Side-chain substitutions in a nanobody against an archaeal CggR domain protein

The target was the CggR N-terminal DNA binding domain-containing protein from Archaea.

Target sequence: MTENRDPVGSLSEDVELLERHISILKTVRENQPVGLIRLSEMTGIPKHRVRYSLKLLEQQGIIHATPDGATVTDRYDGFMNEISRYIDDLAGKIEELRKLL

Starting nanobody, numbered sequentially rather than by an antibody scheme: QVQLVESGGGVVQTGDSLMLSCTVSGHTSRIKNLGWFRQTPRKQREFVAAINWEGDVTIYGNSVKGRFTVSRDNAKNMVYLRMNSLKPEDTAVYFCAVGLFLTGPLTRPESYNYWGQGTQVTVSS

Predicted starting complex, target first:
């Protein structure tokens, strides 16, 4: 097991990953069906990172892979609402952390 | 919080090459994407090229593909546009732009948060 010794680096990486998921999801929603190469070009996200996000989102049933490209499922709206609530909660926790400084 | 300064514009002849530079300063740690746009009088701003911060995703406008190359120098916070085989149609003010978020297509001006003042490129017949 590789231990991350930068106490804040792991949080930053997780936020960036979430940003990539959101960007990819919204891009699929607006341009579906859409393939890996076009998603990478549209978002500026490298293809291997787009592929990783699509894999995870498909495993969660949020995106469906078709021969013509990725599409969102009927779980999209619910999932985006879950993310919104999670971000609101996280923002509150971060504001409390600022008070400790 | 980010400042952009373009340089390298000028007057050249058809068929010449020219390299534009964009110096990026200020708080650069959040930059996601860098782009080049151009504008002529009486026309809308045209997408030219873009590169992500990591330098491994590039995209070009159809009118410049194969002739122009966008690149970055990570150590100097610089982005470059090498323009080869210049044509009179390439005459324009060229703008450098920076996007801090993954909010839309790299080809759209609305995806960029900070803009330079522009540098004139004039290509004589």
């Amino acid at each position: 097991m590789t231990e991350n010794r930068d106490p804040v680096g792991s949080l930053s990486e997780d936020v960036e990953l979430l940003e990539r998921h959101i960007s990819i999801l919204k891009t699929v929603r607006e341009n579906q069906p859409v393939g890996l190469i076009r998603l990478s070009e549209m978002t500026g996200i490298p293809k291997h990172r787009v592929r990783y996000s699509l894999k995870l989102l498909e495993q969660q049933g949020i995106i469906h892979a078709t021969p013509d490209g990725a599409t969102v499922t009927d779980r999209y709206d619910g999932f985006m609402n879950e993310i919104s609530r999670y971000i609101d909660d996280l923002a509150g926790k971060i504001e409390e952390l600022r008070k400790l400084l | 919080q980010v400042q952009l300064v373009e340089s390298g514009g000028g007057v050249v002849q058809t068929g010449d090459s020219l390299m534009l530079s964009c110096t990026v300063s200020g708080h650069t740690s959040r930059i996601k994407n860098l782009g080049w746009f151009r504008q002529t009088p009486r026309k809308q701003r045209e997408f030219v090229a873009a590169i992500n911060w990591e330098g491994d995703v590039t995209i070009y406008g159809n009118s410049v593909k194969g002739r122009f190359t966008v690149s970055r120098d990570n150590a100097k916070n610089m982005v470059y546009l090498r323009m080869n085989s210049l044509k009179p149609e390439d005459t324009a003010v060229y703008f450098c732009a920076v996007g801090l978020f993954l909010t839309g297509p790299l080809t759209r001006p609305e995806s960029y948060n900070y803009w330079g003042q522009g540098t004139q490129v004039t290509v004589s017949s």

All structures and effects on binding were computed rather than measured, and they may be mistaken.

Design 1. The substitutions N52Y+L106Y, in CDR2 and CDR3, lowered computed binding relative to the starting nanobody. Binder N52 had hydrogen-bonded to the backbone of target G44. Binder L106 had rested against target T43 and G44 while forming a backbone-to-backbone hydrogen bond with target M42. With the two tyrosines, the model could not place the nanobody reliably. Aromatic rings may have been too bulky so close to the target's main chain, although the effects of the two changes could not be separated. The starting nanobody remained the current lead.

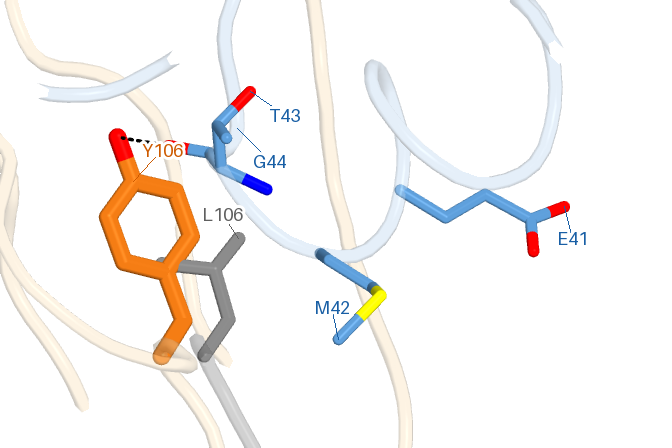
The L106Y substitution beside target E41, M42, T43 and G44, with the old side chain in gray, the new one in orange and target residues in blue. Dashes in these pictures mark polar contacts in a single prediction; only those that persist from model to model count as bonds in the text.

Design 2. P105L, in CDR3, left computed binding about the same. The proline had only grazed target M42, whereas the leucine packed against it. Leucine and methionine are compatible nonpolar partners, but any benefit may have been offset by the loss of proline's restraint on the loop. The substitution was not kept.

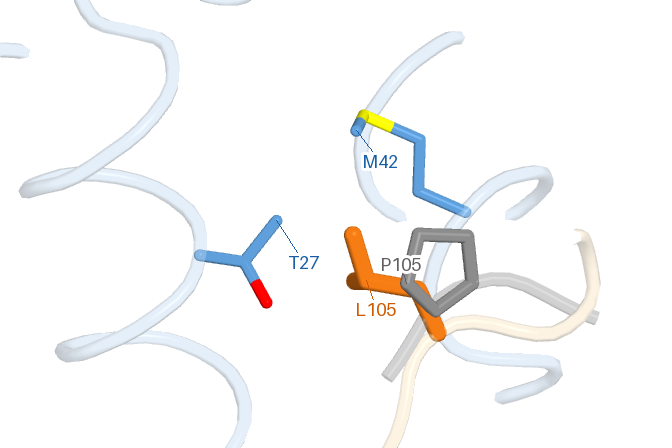
The P105L substitution with target T27 and M42.

Design 3. With L102H+L106N, both in CDR3, the nanobody was less likely to bind, by the model. The side chain of binder L102 had lain against target E19, R20, S23 and I45, and its backbone had hydrogen-bonded to E19 and S23. Binder L106 had covered target T43 and G44. The variant gave no dependable arrangement from which to read new contacts. Replacing two leucines with more polar residues plausibly cost nonpolar packing at one or both sites, and the current lead was retained.

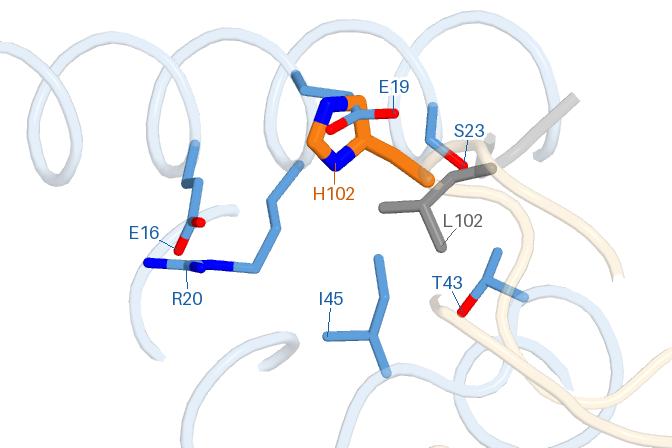
L102H, laid onto the earlier design's pose, among target E16, E19, R20, S23, T43 and I45.

Design 4. K32Y+L102N, pairing a CDR1 change with one in CDR3, was predicted to destabilize the complex. Binder K32 had formed salt bridges with target E16 and E19, which an uncharged tyrosine cannot do. Asparagine, though similar in outline to leucine, offered a polar amide where binder L102 had met target I45 and its neighbors. The variant's position on the target was uncertain, and lost charge pairing, lost packing or both could have been responsible. Neither substitution was carried forward.

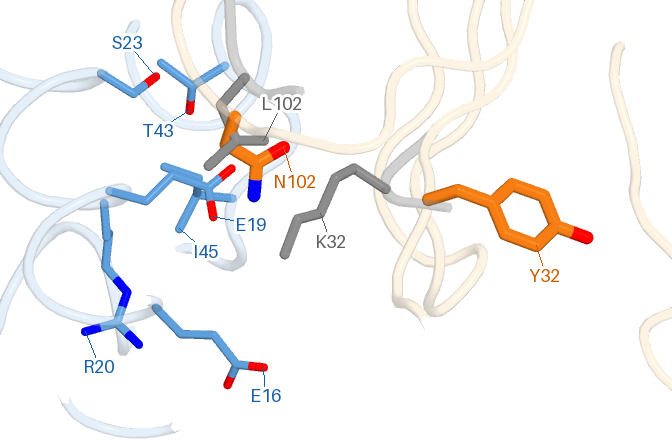
K32Y+L102N with target residues including E16, E19, R20, S23 and I45.

Design 5. I59F, in CDR2, was expected neither to help nor to hurt appreciably. The isoleucine had packed against target E41. Phenylalanine preserved the nonpolar character of the position, but the model did not settle on a binding geometry, so it was unclear whether the ring made the same contact. The current lead stayed as it was.

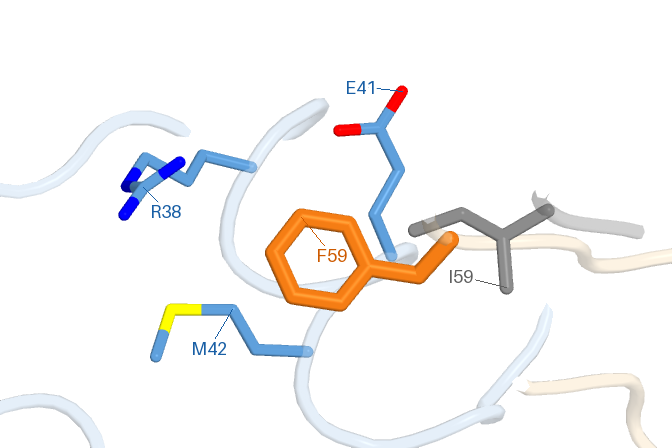
The I59F substitution near target R38, E41 and M42.

Design 6. After T103R+G104A, at adjacent CDR3 positions, the modelled interaction got much stronger. Binder T103 had made no consistent contact, and the arginine only brushed target M42. Binder G104 had scarcely reached M42, whereas the alanine packed against target T27, M42 and T43. The unchanged binder P105 also settled against M42. Alanine's methyl group may have filled a small space among these helical residues, and replacing glycine may have made the loop less flexible. Because the substitutions were made together, however, the gain could be credited only to the pair. Both were kept, and this design became the current lead.

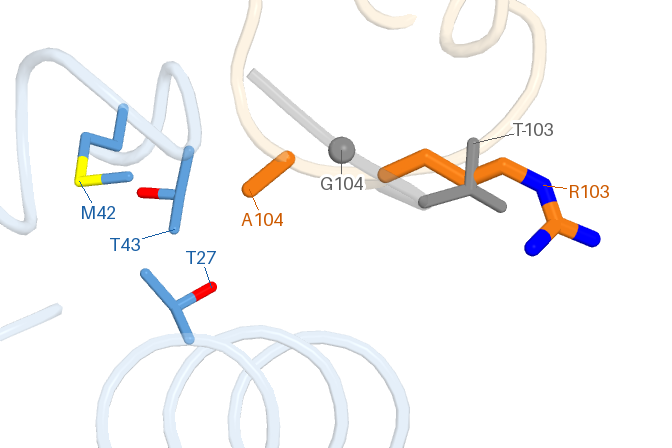
T103R+G104A with target T27, M42 and T43.

Design 7. Computed binding went down sharply with L106Q in CDR3. In the current lead, the leucine had packed against target T43 while its backbone hydrogen-bonded to that of target M42. No trustworthy placement emerged for the glutamine variant. Glutamine can form the same backbone bond in principle, so the result suggested that the leucine side chain mattered too, perhaps by holding this part of the loop against the target. Leucine was retained.

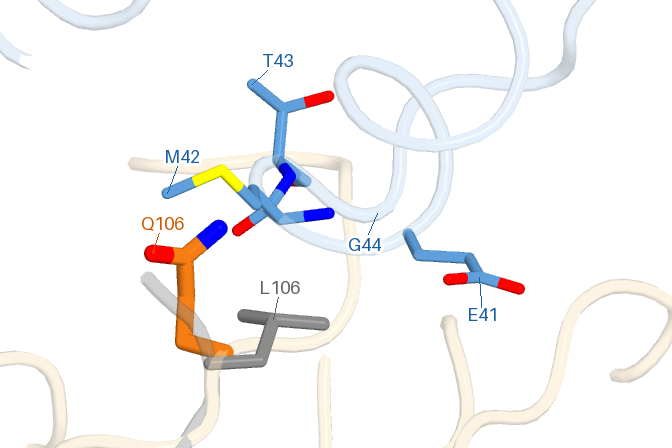
L106Q, superimposed on the earlier design's pose, beside target E41, M42, T43 and G44.

Design 8. V57R, in CDR2, was predicted to destabilize the complex severely. The valine had sat against G44 and P46 in a target loop, and the arginine variant could not be positioned with confidence. Glycine and proline offer a compact nonpolar side chain a surface to lie on, but no negative charge to pair with. Arginine was probably too long and polar for that surface, and nearby target K47 and R49 may have repelled it. The substitution was discarded.

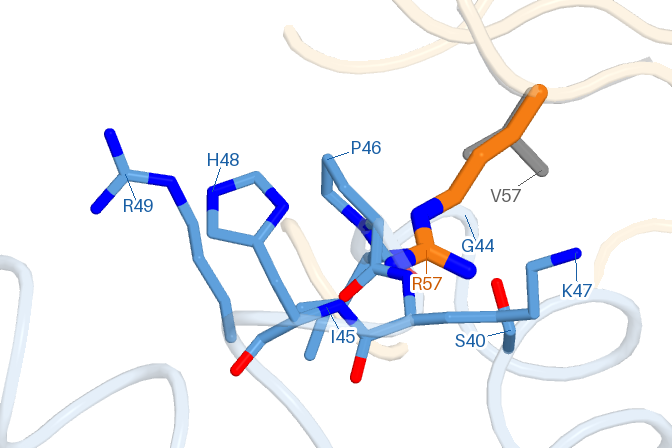
V57R, laid onto the earlier design's pose, with target residues including G44, P46, K47 and R49.

Design 9. N113D, toward the end of CDR3, made the nanobody more likely to bind, by the model. Neither the asparagine nor the aspartate was in sustained contact with the target, so the contacts did not explain the gain. The exchange added a negative charge with little change in shape, and an indirect effect on loop conformation or electrostatics was possible. D113 joined R103 and A104 in the current lead.

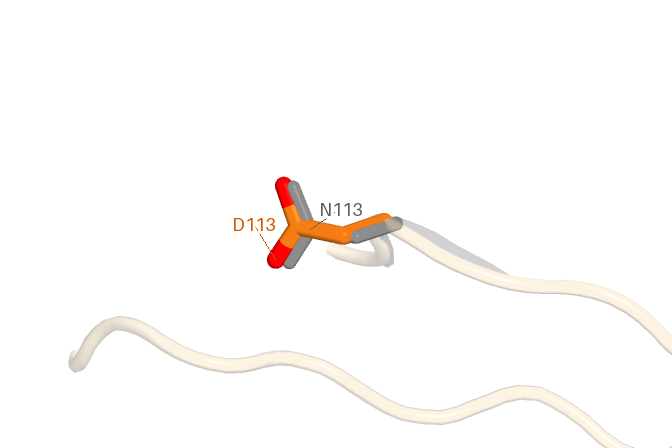
The N113D substitution, with no target residue close enough to be drawn.

Design 10. The modelled interaction became much weaker with L102G in CDR3. Glycine preserved the backbone hydrogen bonds to target E19 and S23 but lost the leucine's packing against target E19, R20 and I45. Two positions away, binder A104 also lost its contacts with target T27 and M42. The hydrogen bonds were evidently not enough by themselves: the leucine appeared both to supply its own contact surface and to brace the neighboring stretch of loop. The current lead kept L102.

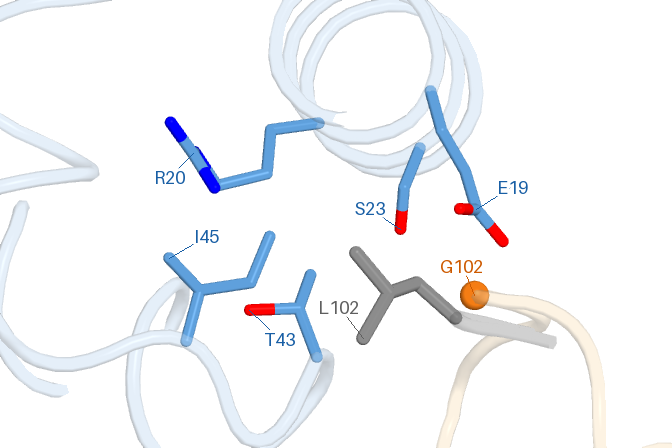
The L102G substitution among target E19, R20, S23, T43 and I45.

Design 11. N52Q, in CDR2, was expected to hurt binding greatly. In the current lead, the asparagine had lain against target G44 and hydrogen-bonded to its backbone. With glutamine, the arrangement of the complex became uncertain. Both residues carry an amide, but glutamine holds it one methylene group farther out. A main-chain partner has little freedom to adjust, so the extra length probably spoiled the hydrogen-bond geometry. The change was not adopted.

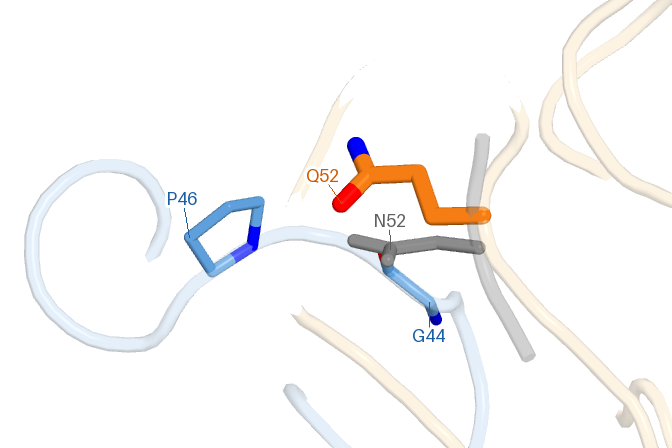
The N52Q substitution beside target G44 and P46.

Design 12. With F101L, in CDR3, computed binding went up. The phenylalanine had made only glancing contact with target E19, and the leucine did the same, leaving no new interaction to account for the result. A smaller nonpolar side chain may have been easier to accommodate next to binder L102, though this was conjecture. The substitution was added to the current lead.

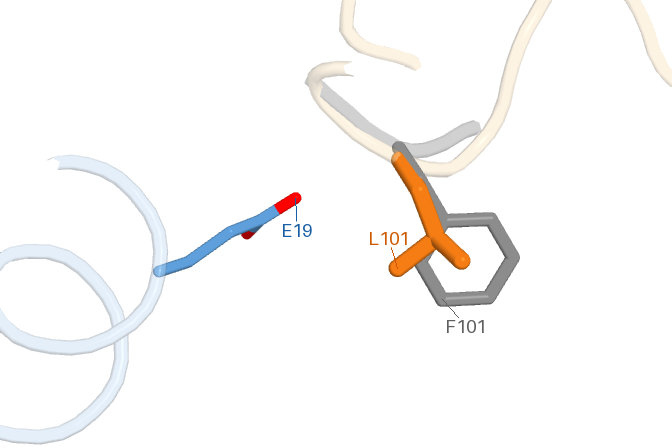
The F101L substitution near target E19.

Design 13. A104M, in CDR3, left the nanobody far less likely to bind, by the model. The alanine had packed against target T27, M42 and T43. Methionine touched all of these and also reached target K26 and E30, so the loss could not be traced to a missing contact. The long, flexible side chain may have crowded a space suited to a methyl group, or partly shielded charged residues from water. A wider contact surface did not amount to a better predicted fit, and alanine was retained.

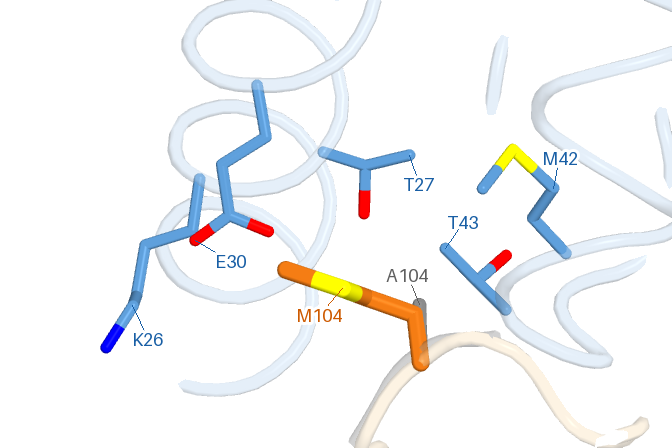
The A104M substitution with target K26, T27, E30, M42 and T43.

Design 14. A104Y, at the same position, was predicted to destabilize the complex greatly. Whereas alanine had nestled against target T27, M42 and T43, the tyrosine variant had no well-defined placement. Methionine and tyrosine differ in shape, flexibility and polarity, but both are much larger than alanine, which made size the simplest explanation for the two results. The current lead was unchanged.

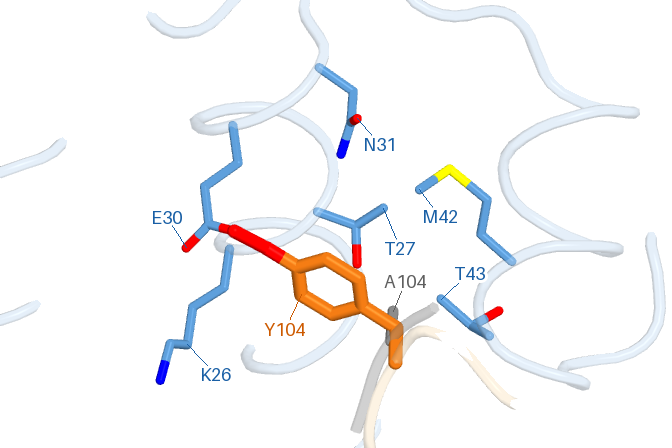
The A104Y substitution with target K26, T27, E30, N31, M42 and T43.

Design 15. The CDR2 substitution I59F, this time made in a nanobody carrying F101L+T103R+G104A+N113D, left the modelled interaction essentially unchanged. The phenylalanine packed against target E41 as the isoleucine had, and binder N33 gained a hydrogen bond to the backbone of target T43. That bond brought no clear net advantage. Together with design 5, the result suggested that either nonpolar side chain could serve here, presumably by lying along the hydrocarbon portion of the glutamate. Isoleucine stayed in place.

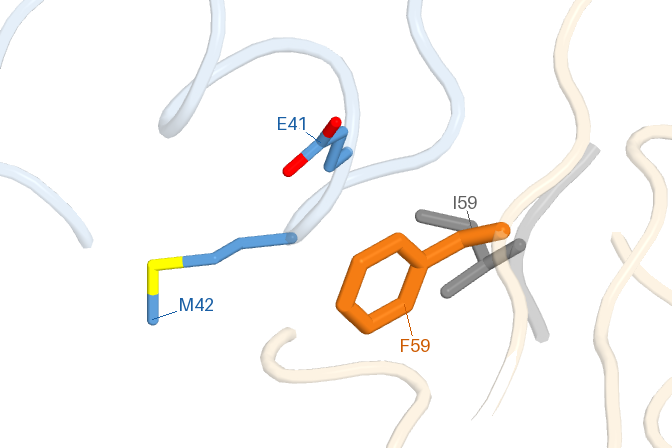
The I59F substitution beside target E41 and M42.

Design 16. L106P, in CDR3, sent computed binding steeply down. Proline packed against target M42, but the leucine's backbone hydrogen bond to M42 and its contact with target T43 were both gone. Binder P105 also lost its packing against M42. Proline has no backbone amide hydrogen to donate and restricts the conformation of the chain, and either property could have broken the pairing between the two backbones. The substitution was rejected.

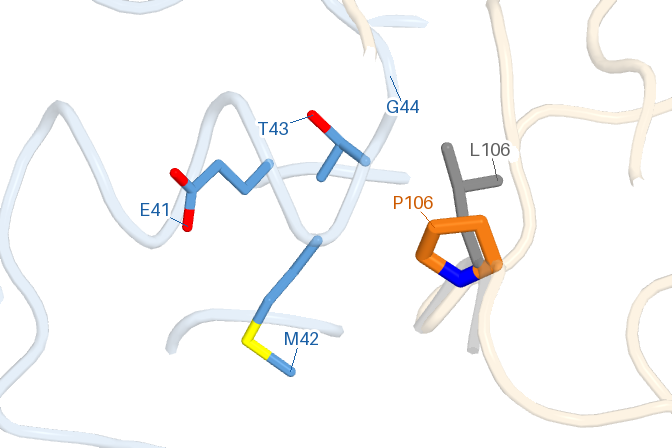
The L106P substitution with target E41, M42, T43 and G44.

The best design overall was design 12, which carried F101L+T103R+G104A+N113D and was predicted to bind far better than the starting nanobody. All four substitutions lay in CDR3, and the interface was modelled with confidence.

Final sequence: QVQLVESGGGVVQTGDSLMLSCTVSGHTSRIKNLGWFRQTPRKQREFVAAINWEGDVTIYGNSVKGRFTVSRDNAKNMVYLRMNSLKPEDTAVYFCAVGLLLRAPLTRPESYDYWGQGTQVTVSS

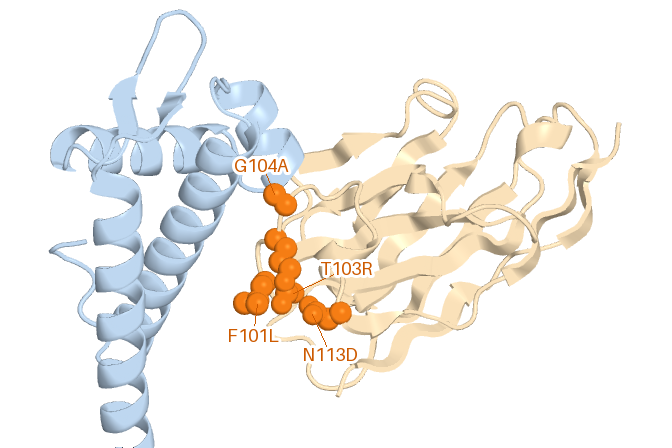
The whole final complex, with the target in pale blue, the nanobody in pale orange and the side chains that differ from the start as orange spheres.

Against this target, the predictions favored a CDR3 that combined backbone hydrogen bonds with closely fitted nonpolar side chains. Binder position 102 was best served by leucine, packed against target E19, R20 and I45 while its backbone bonded to E19 and S23. Binder position 104 suited a small alanine against target T27, M42 and T43, a residue introduced together with R103. Binder position 106 favored leucine, with its side chain on target T43 and its backbone paired with target M42.

In the binder's CDR2, the predictions favored the short amide of N52 at the backbone of target G44, and the compact V57 against target G44 and P46. Binder position 59 accepted isoleucine or phenylalanine. Binder K32 kept a salt bridge with target E19 and binder D56 rested on target P46, although neither was tested alone. At the margin of the interface and beyond it, binder L101 and D113 were preferred for reasons the contacts did not reveal.

The changes to avoid, by the model, were bulk at binder position 104, loss of the side chain at 102, glutamine or proline at 106, arginine at 57 and a longer amide at 52. Polar residues at 102 also appeared unfavorable, though they were tried only alongside other substitutions.